The starting design was a 79-residue helical minibinder, modelled against a TNase-like domain-containing protein from Pseudomonadota. Every structure here was predicted, and every binding outcome was inferred from those predictions rather than measured.

Target sequence: MGRSSQGRAQGLQSARPQHLSMKALGLLAVLIATGGPAAAQTNCGQLPKTWEGVAYAVSGDTLAGIDLKPRLRLWGIRAPELGTEPGVPAMRARAALADMLVSGEHRVSCRIAAWDRECRAVAQCTVTAEWPAGSKAQPHDLAVRLVEDGFAYGFGLETPPAWDKDASAKIAHFEALSRQARKGLWPDWLGERAKP

Starting binder sequence: SDEEDEELLKNVAEEDREKYRKILQKIKEVYRKSGYKSKDARQLLVIIRAFMKNGKPYDEFMDMISGNFPSLYEEIVLG

Here is the predicted structure of the unmutated complex.
Amino acid sequence: MGRSSQGRAQGLQSARPQHLSMKALGLLAVLIATGGPAAAQTNCGQLPKTWEGVAYAVSGDTLAGIDLKPRLRLWGIRAPELGTEPGVPAMRARAALADMLVSGEHRVSCRIAAWDRECRAVAQCTVTAEWPAGSKAQPHDLAVRLVEDGFAYGFGLETPPAWDKDASAKIAHFEALSRQARKGLWPDWLGERAKP
Amino acid sequence: SDEEDEELLKNVAEEDREKYRKILQKIKEVYRKSGYKSKDARQLLVIIRAFMKNGKPYDEFMDMISGNFPSLYEEIVLG
């Protein structure tokens, strides 16, 4: 179903979605049509709007709830993947996220934007913490802090969450600052760290 | 309870059961020695029970401790 020049799956359209208006499939056809391509990850279930709970770091950009659900991916960033070589940057990124979670007693509050292809909730998550120690406890966005400290970079910034129109610009801004200051992993990413 | 923990162990691979049982006792000991005040030990007790309930490999649990609770990892694994 084509359409002109969209390349790849972005333009949407339909696995057979629209031609299921077959008369012989009344209610079922309606359900299929209403669940069309916009709900491409419907096998993940209904997308919850929020989640709050106790979480731990799975990697530098992913979390899991204490009962192993939900799995969460922090919106707008990417960190080095665990299990790749060299492995030290990935372990440092996860440690940075874990330290931030400790500061908020592992309690996170998330607003969820989408499912990803692995049925993880892509979300903006905060912890409430005294940062710096002794200051008033305030909510802190985990993704922004990771980018600011140089443990993650901007990724997937094309469509900011509906509730935070400036989210992409904020991530890009702090990424530029942390890169310029050579924070965190930036020496590794720029090929400048010979012996960390 | 100990009885509930033994029931959870049935969900994990047999070769992991004794390892889980031992580390669980070490976490309980850390919690008790803290006067039941260690927040990290309390959270780790909830997490280990979730890992056992879901049949997760012991090595995955140990990786989680080392990444998220490094001081406790040193105490209960290395010490």
């Amino acid at each position: 179903m084509g359409r002109s020049s969209q390349g790849r799956a972005q333009g949407l359209q339909s696995a057979r979605p629209q031609h299921l208006s077959m008369k012989a499939l009344g209610l079922l056809a309606v359900l299929i049509a209403t669940g069309g391509p916009a709900a491409a990850q419907t096998n993940c279930g209904q997308l919850p709007k929020t989640w709050e709970g106790v979480a731990y770091a799975v990697s530098g950009d992913t979390l899991a709830g204490i009962d192993l659900k939900p799995r969460l991916r922090l919106w707008g960033i990417r960190a080095p993947e665990l299990g790749t070589e060299p492995g030290v940057p990935a372990m440092r990124a996860r440690a940075a996220l874990a330290d931030m979670l400790v500061s908020g007693e592992h309690r996170v509050s998330c607003r969820i934007a989408a499912w990803d292809r692995e049925c993880r909730a892509v979300a903006q998550c905060t912890v409430t913490a005294e940062w710096p120690a002794g200051s008033k406890a305030q909510p802190h966005d985990l993704a922004v802090r990771l980018v600011e400290d140089g443990f993650a970079y901007g990724f997937g910034l094309e469509t900011p969450p509906a509730w935070d129109k400036d989210a992409s610009a904020k991530i890009a801004h702090f990424e530029a600052l942390s890169r310029q200051a050579r924070k965190g992993l930036w020496p590794d990413w720029l090929g400048e760290r010979a012996k960390p | 309870s100990d009885e509930e923990d033994e029931e959870l162990l049935k969900n994990v691979a047999e070769e992991d059961r004794e390892k889980y049982r031992k580390i669980l006792q070490k976490i309980k000991e850390v919690y008790r020695k803290s006067g039941y005040k260690s927040k990290d030990a309390r959270q780790l007790l909830v997490i280990i029970r979730a890992f056992m309930k879901n049949g997760k490999p012991y090595d995955e649990f140990m990786d989680m401790i080392s990444g998220n609770f490094p001081s406790l990892y040193e105490e209960i694994v290395l010490g």

The binder met the target mainly through its third and fourth helices. On helix 3, Val46, Ile47 and Ala50 gathered around target Ile66, Phe51 rested on target Tyr56, and Lys39 and Gln43 made polar contacts with target Glu105. On helix 4, Asp63 formed a salt bridge with target Arg94, while Met64 and Asn68 also lay against Tyr56. Each round mutated the parent, meaning the best design up to that point.

## Round 1: Asn68→Val

Asn68→Val weakened the modelled interaction. The asparagine had fitted against target Tyr56, Ala57 and Ala98 and hydrogen-bonded to the Ala57 backbone. Valine, whose side chain cannot make that bond, kept only Tyr56. The binder shifted, and new contacts, including a salt bridge from its Lys56 to target Asp67, apparently did not make up for losses that included the bridge to target Arg94.

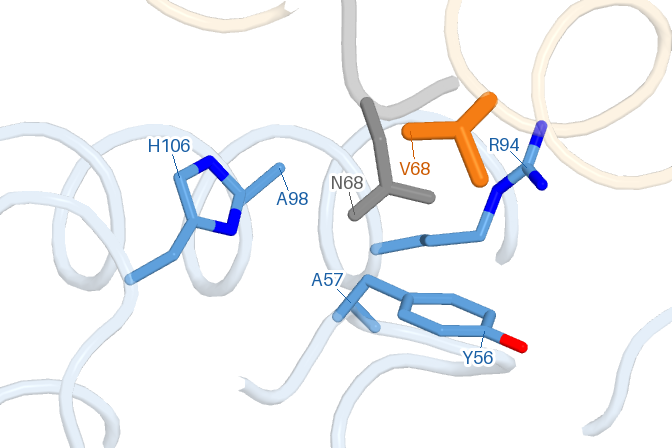
Asn68→Val, with the old side chain in gray, the new one in orange, and target Tyr56, Ala57, Arg94, Ala98 and His106 in blue. Dashes in these pictures mark polar contacts in a single prediction; the discussion ignores those that don't recur across predictions.

## Round 2: Gly67→His

With Gly67→His, the predicted interaction became much weaker. Glycine on helix 4 had only grazed target Arg94 and Ala98, and the histidine variant could not be placed reliably. There may be too little room for a ring so near the target's helix.

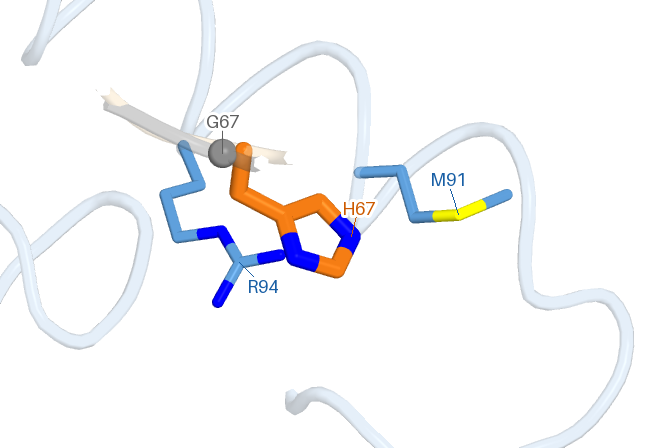
Gly67→His overlaid on the parent's pose, beside target Met91 and Arg94.

## Round 3: Asn68→Phe

Asn68→Phe sharply weakened the modelled interaction, leaving no dependable pose. Phenylalanine is probably too bulky for the space between target Tyr56 and Ala98, and its ring cannot replace the amide's hydrogen bond to target Ala57.

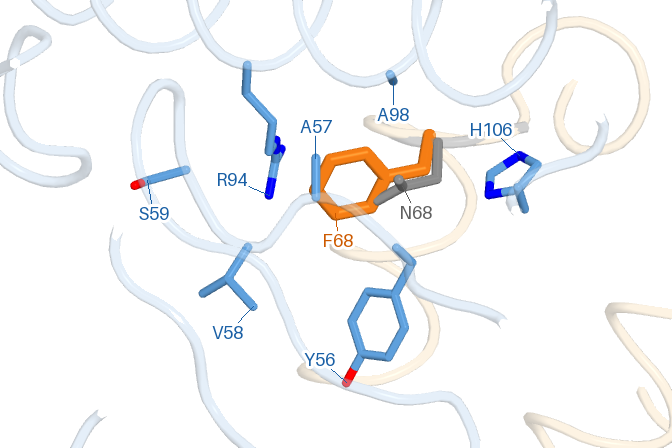
Asn68→Phe on the parent's pose, among target residues including Tyr56, Ala57 and Ala98.

## Round 4: Lys39→Met

The modelled interaction was weaker after Lys39→Met. Lysine on helix 3 had formed a salt bridge with Glu105 in a target loop, whereas methionine, similar in length but uncharged, found no lasting partner. Binder Ala50 gained a contact with target Asp67, which seemingly did not compensate for the lost charge pair.

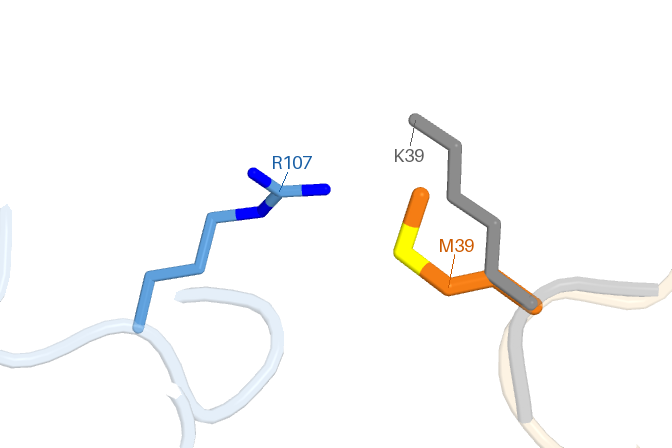
Lys39→Met near target Arg107, with the parent overlaid on the variant's pose.

## Round 5: Asn68→Leu

Asn68→Leu made the predicted interaction far weaker, and the binder's position became uncertain. Leucine is close to asparagine in size and branching, which suggests that the polar amide and its bond to the target Ala57 backbone mattered beyond simply filling space.

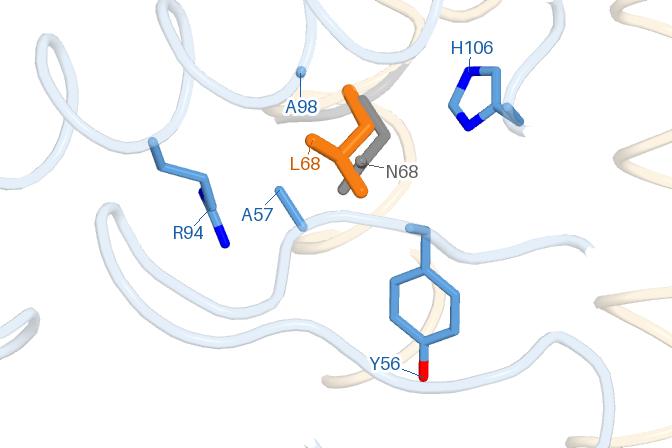
Asn68→Leu on the parent's pose, with target Tyr56, Ala57, Arg94, Ala98 and His106.

## Round 6: Asn68→Met

A much weaker modelled interaction followed Asn68→Met. No convincing arrangement of the complex emerged, even though methionine can bend to fit its surroundings. Flexibility was apparently no substitute for a hydrogen bond to the target's strand.

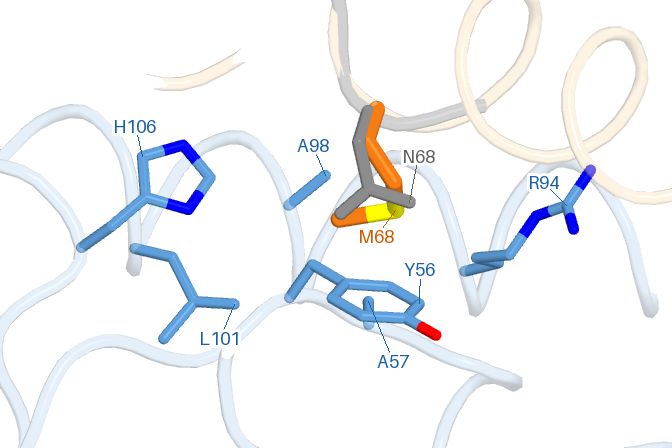
Asn68→Met on the parent's pose, among target residues including Tyr56, Ala57 and Leu101.

## Round 7: Gly67→Gln

Gly67→Gln left the modelled interaction weaker. Glutamine made no consistent target contact, and the binder moved. Binder Asp63 lost target Arg94, Ile47 lost target Ile66, and Gln43 lost its bond to the target Glu105 backbone. As with histidine, added bulk here may have kept helix 4 from sitting close.

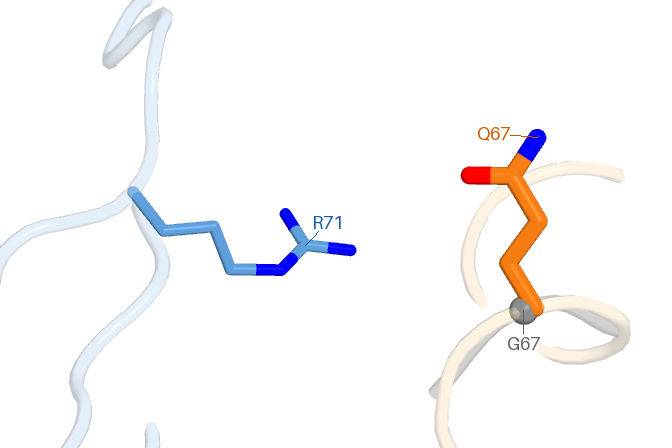
Gly67→Gln near target Arg71, with the parent overlaid on the variant's pose.

## Round 8: Phe51→Asp

The predicted interaction weakened greatly with Phe51→Asp. The phenyl ring had lain against target Tyr56, while the aspartate variant had no trustworthy pose. A short, charged side chain would likely give up that hydrophobic packing and be costly to shield from water.

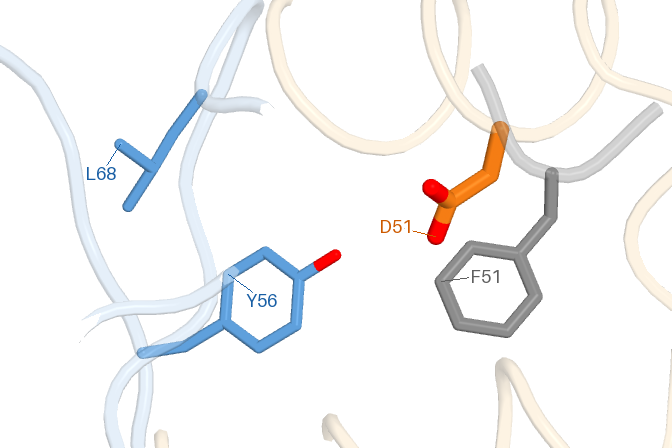
Phe51→Asp with target Tyr56 and Leu68.

## Round 9: Asn68→Arg

Asn68→Arg gave a far weaker modelled interaction, with no reliable placement on the target. Arginine can donate hydrogen bonds, but it is long and charged. Polarity alone therefore seemed insufficient, and the target Ala57 backbone probably called for asparagine's short reach.

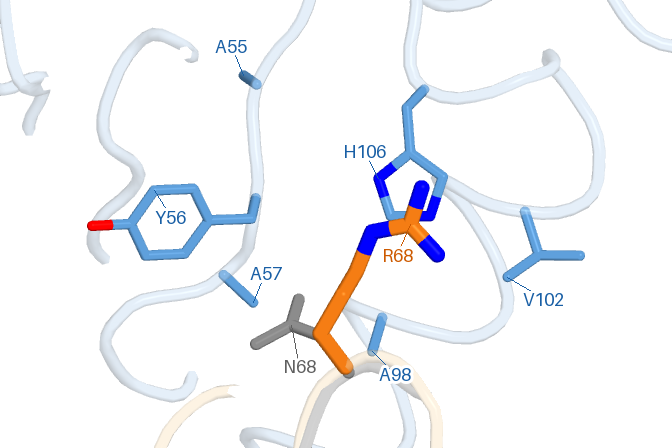
Asn68→Arg on the parent's pose, among target residues including Tyr56, Ala57 and Val102.

## Round 10: Phe51→Met

Phe51→Met made the modelled interaction much stronger, and this variant became the parent. Methionine kept the contact with target Tyr56 and also reached target Ile66, plausibly because a flexible hydrophobic chain fitted between them better than a rigid ring.

Other helix 3 contacts changed too. Binder Arg42 gained a salt bridge with target Glu105, and binder Gln43 moved its hydrogen bond from the backbone of Glu105 to that of target Val102, which it now also leaned against. Binder Ile47 lost its contact with target Ile66.

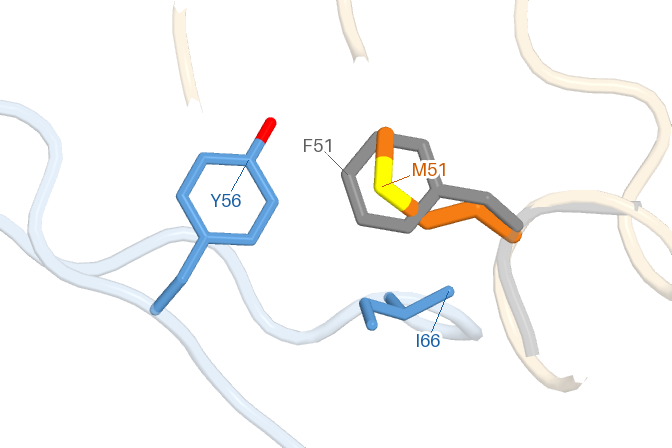
Phe51→Met with target Tyr56 and Ile66, the earlier binder overlaid on the variant's pose.

## Round 11: Asp40→Pro

Asp40→Pro left the predicted interaction essentially unchanged and was not kept. Aspartate on helix 3 had only brushed target Val102, and proline made no persistent contact, so there was probably little to lose. Binder Lys39 regained its salt bridge with target Glu105, without evident net benefit.

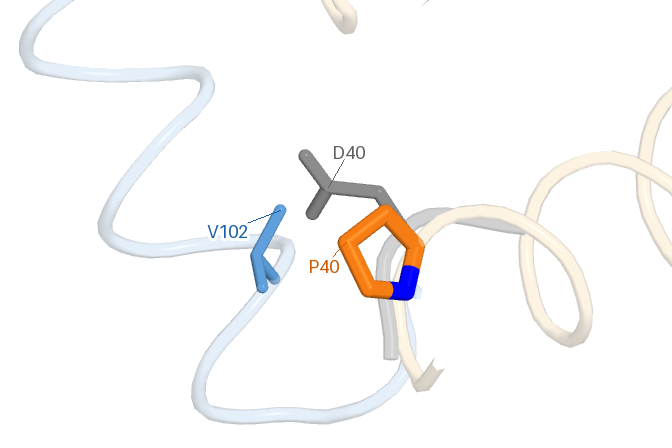
Asp40→Pro beside target Val102.

## Round 12: Gln43→His

With Gln43→His, the modelled interaction got weaker. Glutamine had hydrogen-bonded to the target Val102 backbone and to target Glu105 and His106. Histidine still touched Val102 and bonded to Glu105, but lost the backbone bond and all contact with His106. Its stiffer ring presumably could not serve all these partners at once.

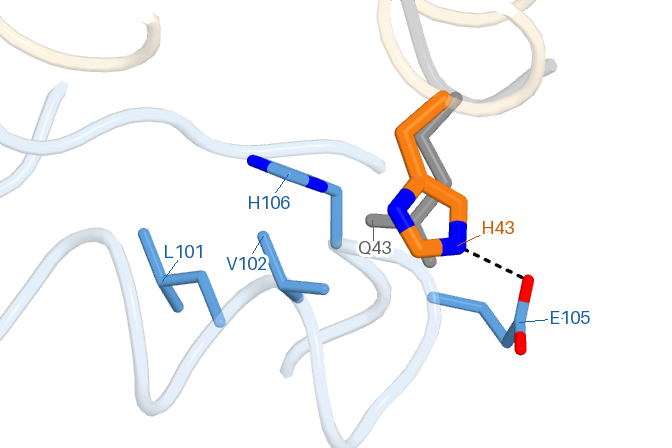
Gln43→His with target Leu101, Val102, Glu105 and His106.

## Round 13: Asp40→Phe

Asp40→Phe strengthened the modelled interaction and was carried forward alongside Met51. Phenylalanine settled against Val102 on the target's helix, which aspartate had scarcely reached, although binder Gln43 stopped packing against target His106. Since proline had removed the same charge to no effect, the gain probably came from covering the hydrophobic valine.

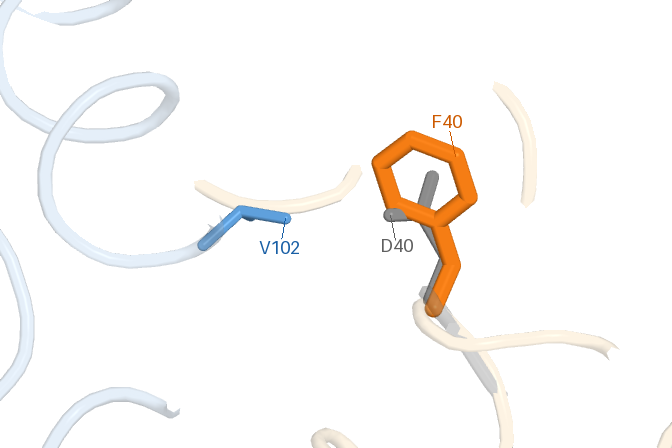
Asp40→Phe beside target Val102.

## Round 14: Met51→Phe

The reversion Met51→Phe made the predicted interaction far weaker. Both side chains touched target Tyr56 and Ile66, so the contacts did not explain the difference. The result did agree with round 10, now with Phe40 present in the binder.

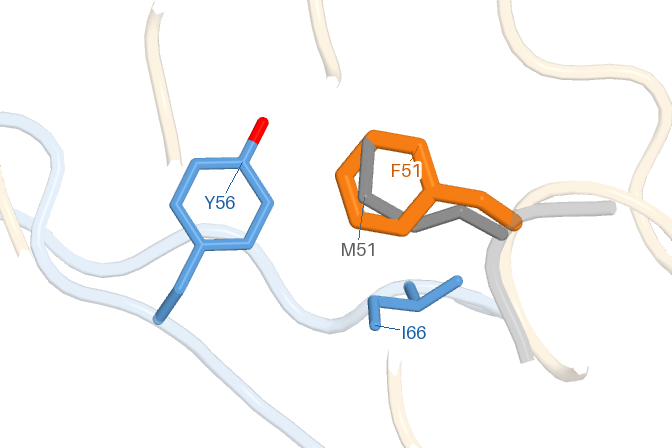
Met51→Phe with target Tyr56 and Ile66.

## Round 15: Gln43→Lys

Gln43→Lys weakened the modelled interaction by a wide margin. Lysine lay against target Glu105 without forming a salt bridge, and the hydrogen bonds to target Val102 and His106 disappeared. Binder Lys39 also lost contact with Val102. As with histidine, the likely problem was replacing an amide well placed to bond with several neighbours.

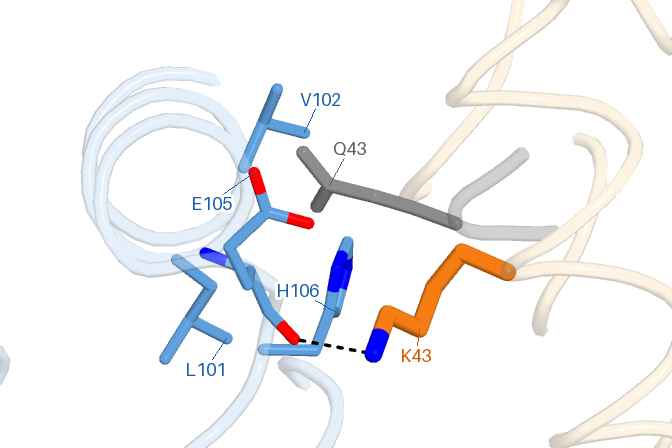
Gln43→Lys with target Leu101, Val102, Glu105 and His106.

## The final design

The best design was the round 13 variant, Asp40→Phe + Phe51→Met. Its modelled interaction was much stronger than that of the starting design, and its interface was predicted with confidence.

Final binder sequence: SDEEDEELLKNVAEEDREKYRKILQKIKEVYRKSGYKSKFARQLLVIIRAMMKNGKPYDEFMDMISGNFPSLYEEIVLG

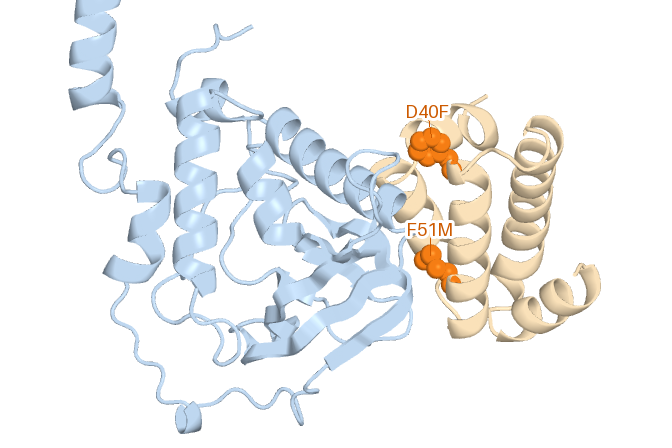
The final complex, with the target in pale blue, the binder in pale orange, and binder Phe40 and Met51 as orange spheres.

## What this target wants from a binder

The predictions favored hydrophobic side chains at two places on binder helix 3: methionine at position 51, against target Tyr56 and Ile66, and phenylalanine at position 40, covering target Val102. They also favored two amides that bonded to the target's backbone, binder Gln43 to Val102 and binder Asn68 to Ala57. Around these, binder Arg42, Glu60 and Asp63 formed salt bridges with target Glu105, Arg71 and Arg94 respectively, though none of the three was tested by mutation.

The predictions argued against hydrophobic or long, charged replacements for binder Asn68, histidine or lysine at position 43, and aspartate or phenylalanine at position 51. They preferred lysine to methionine at position 39, at least in the starting design, and favored keeping Gly67 free of added bulk.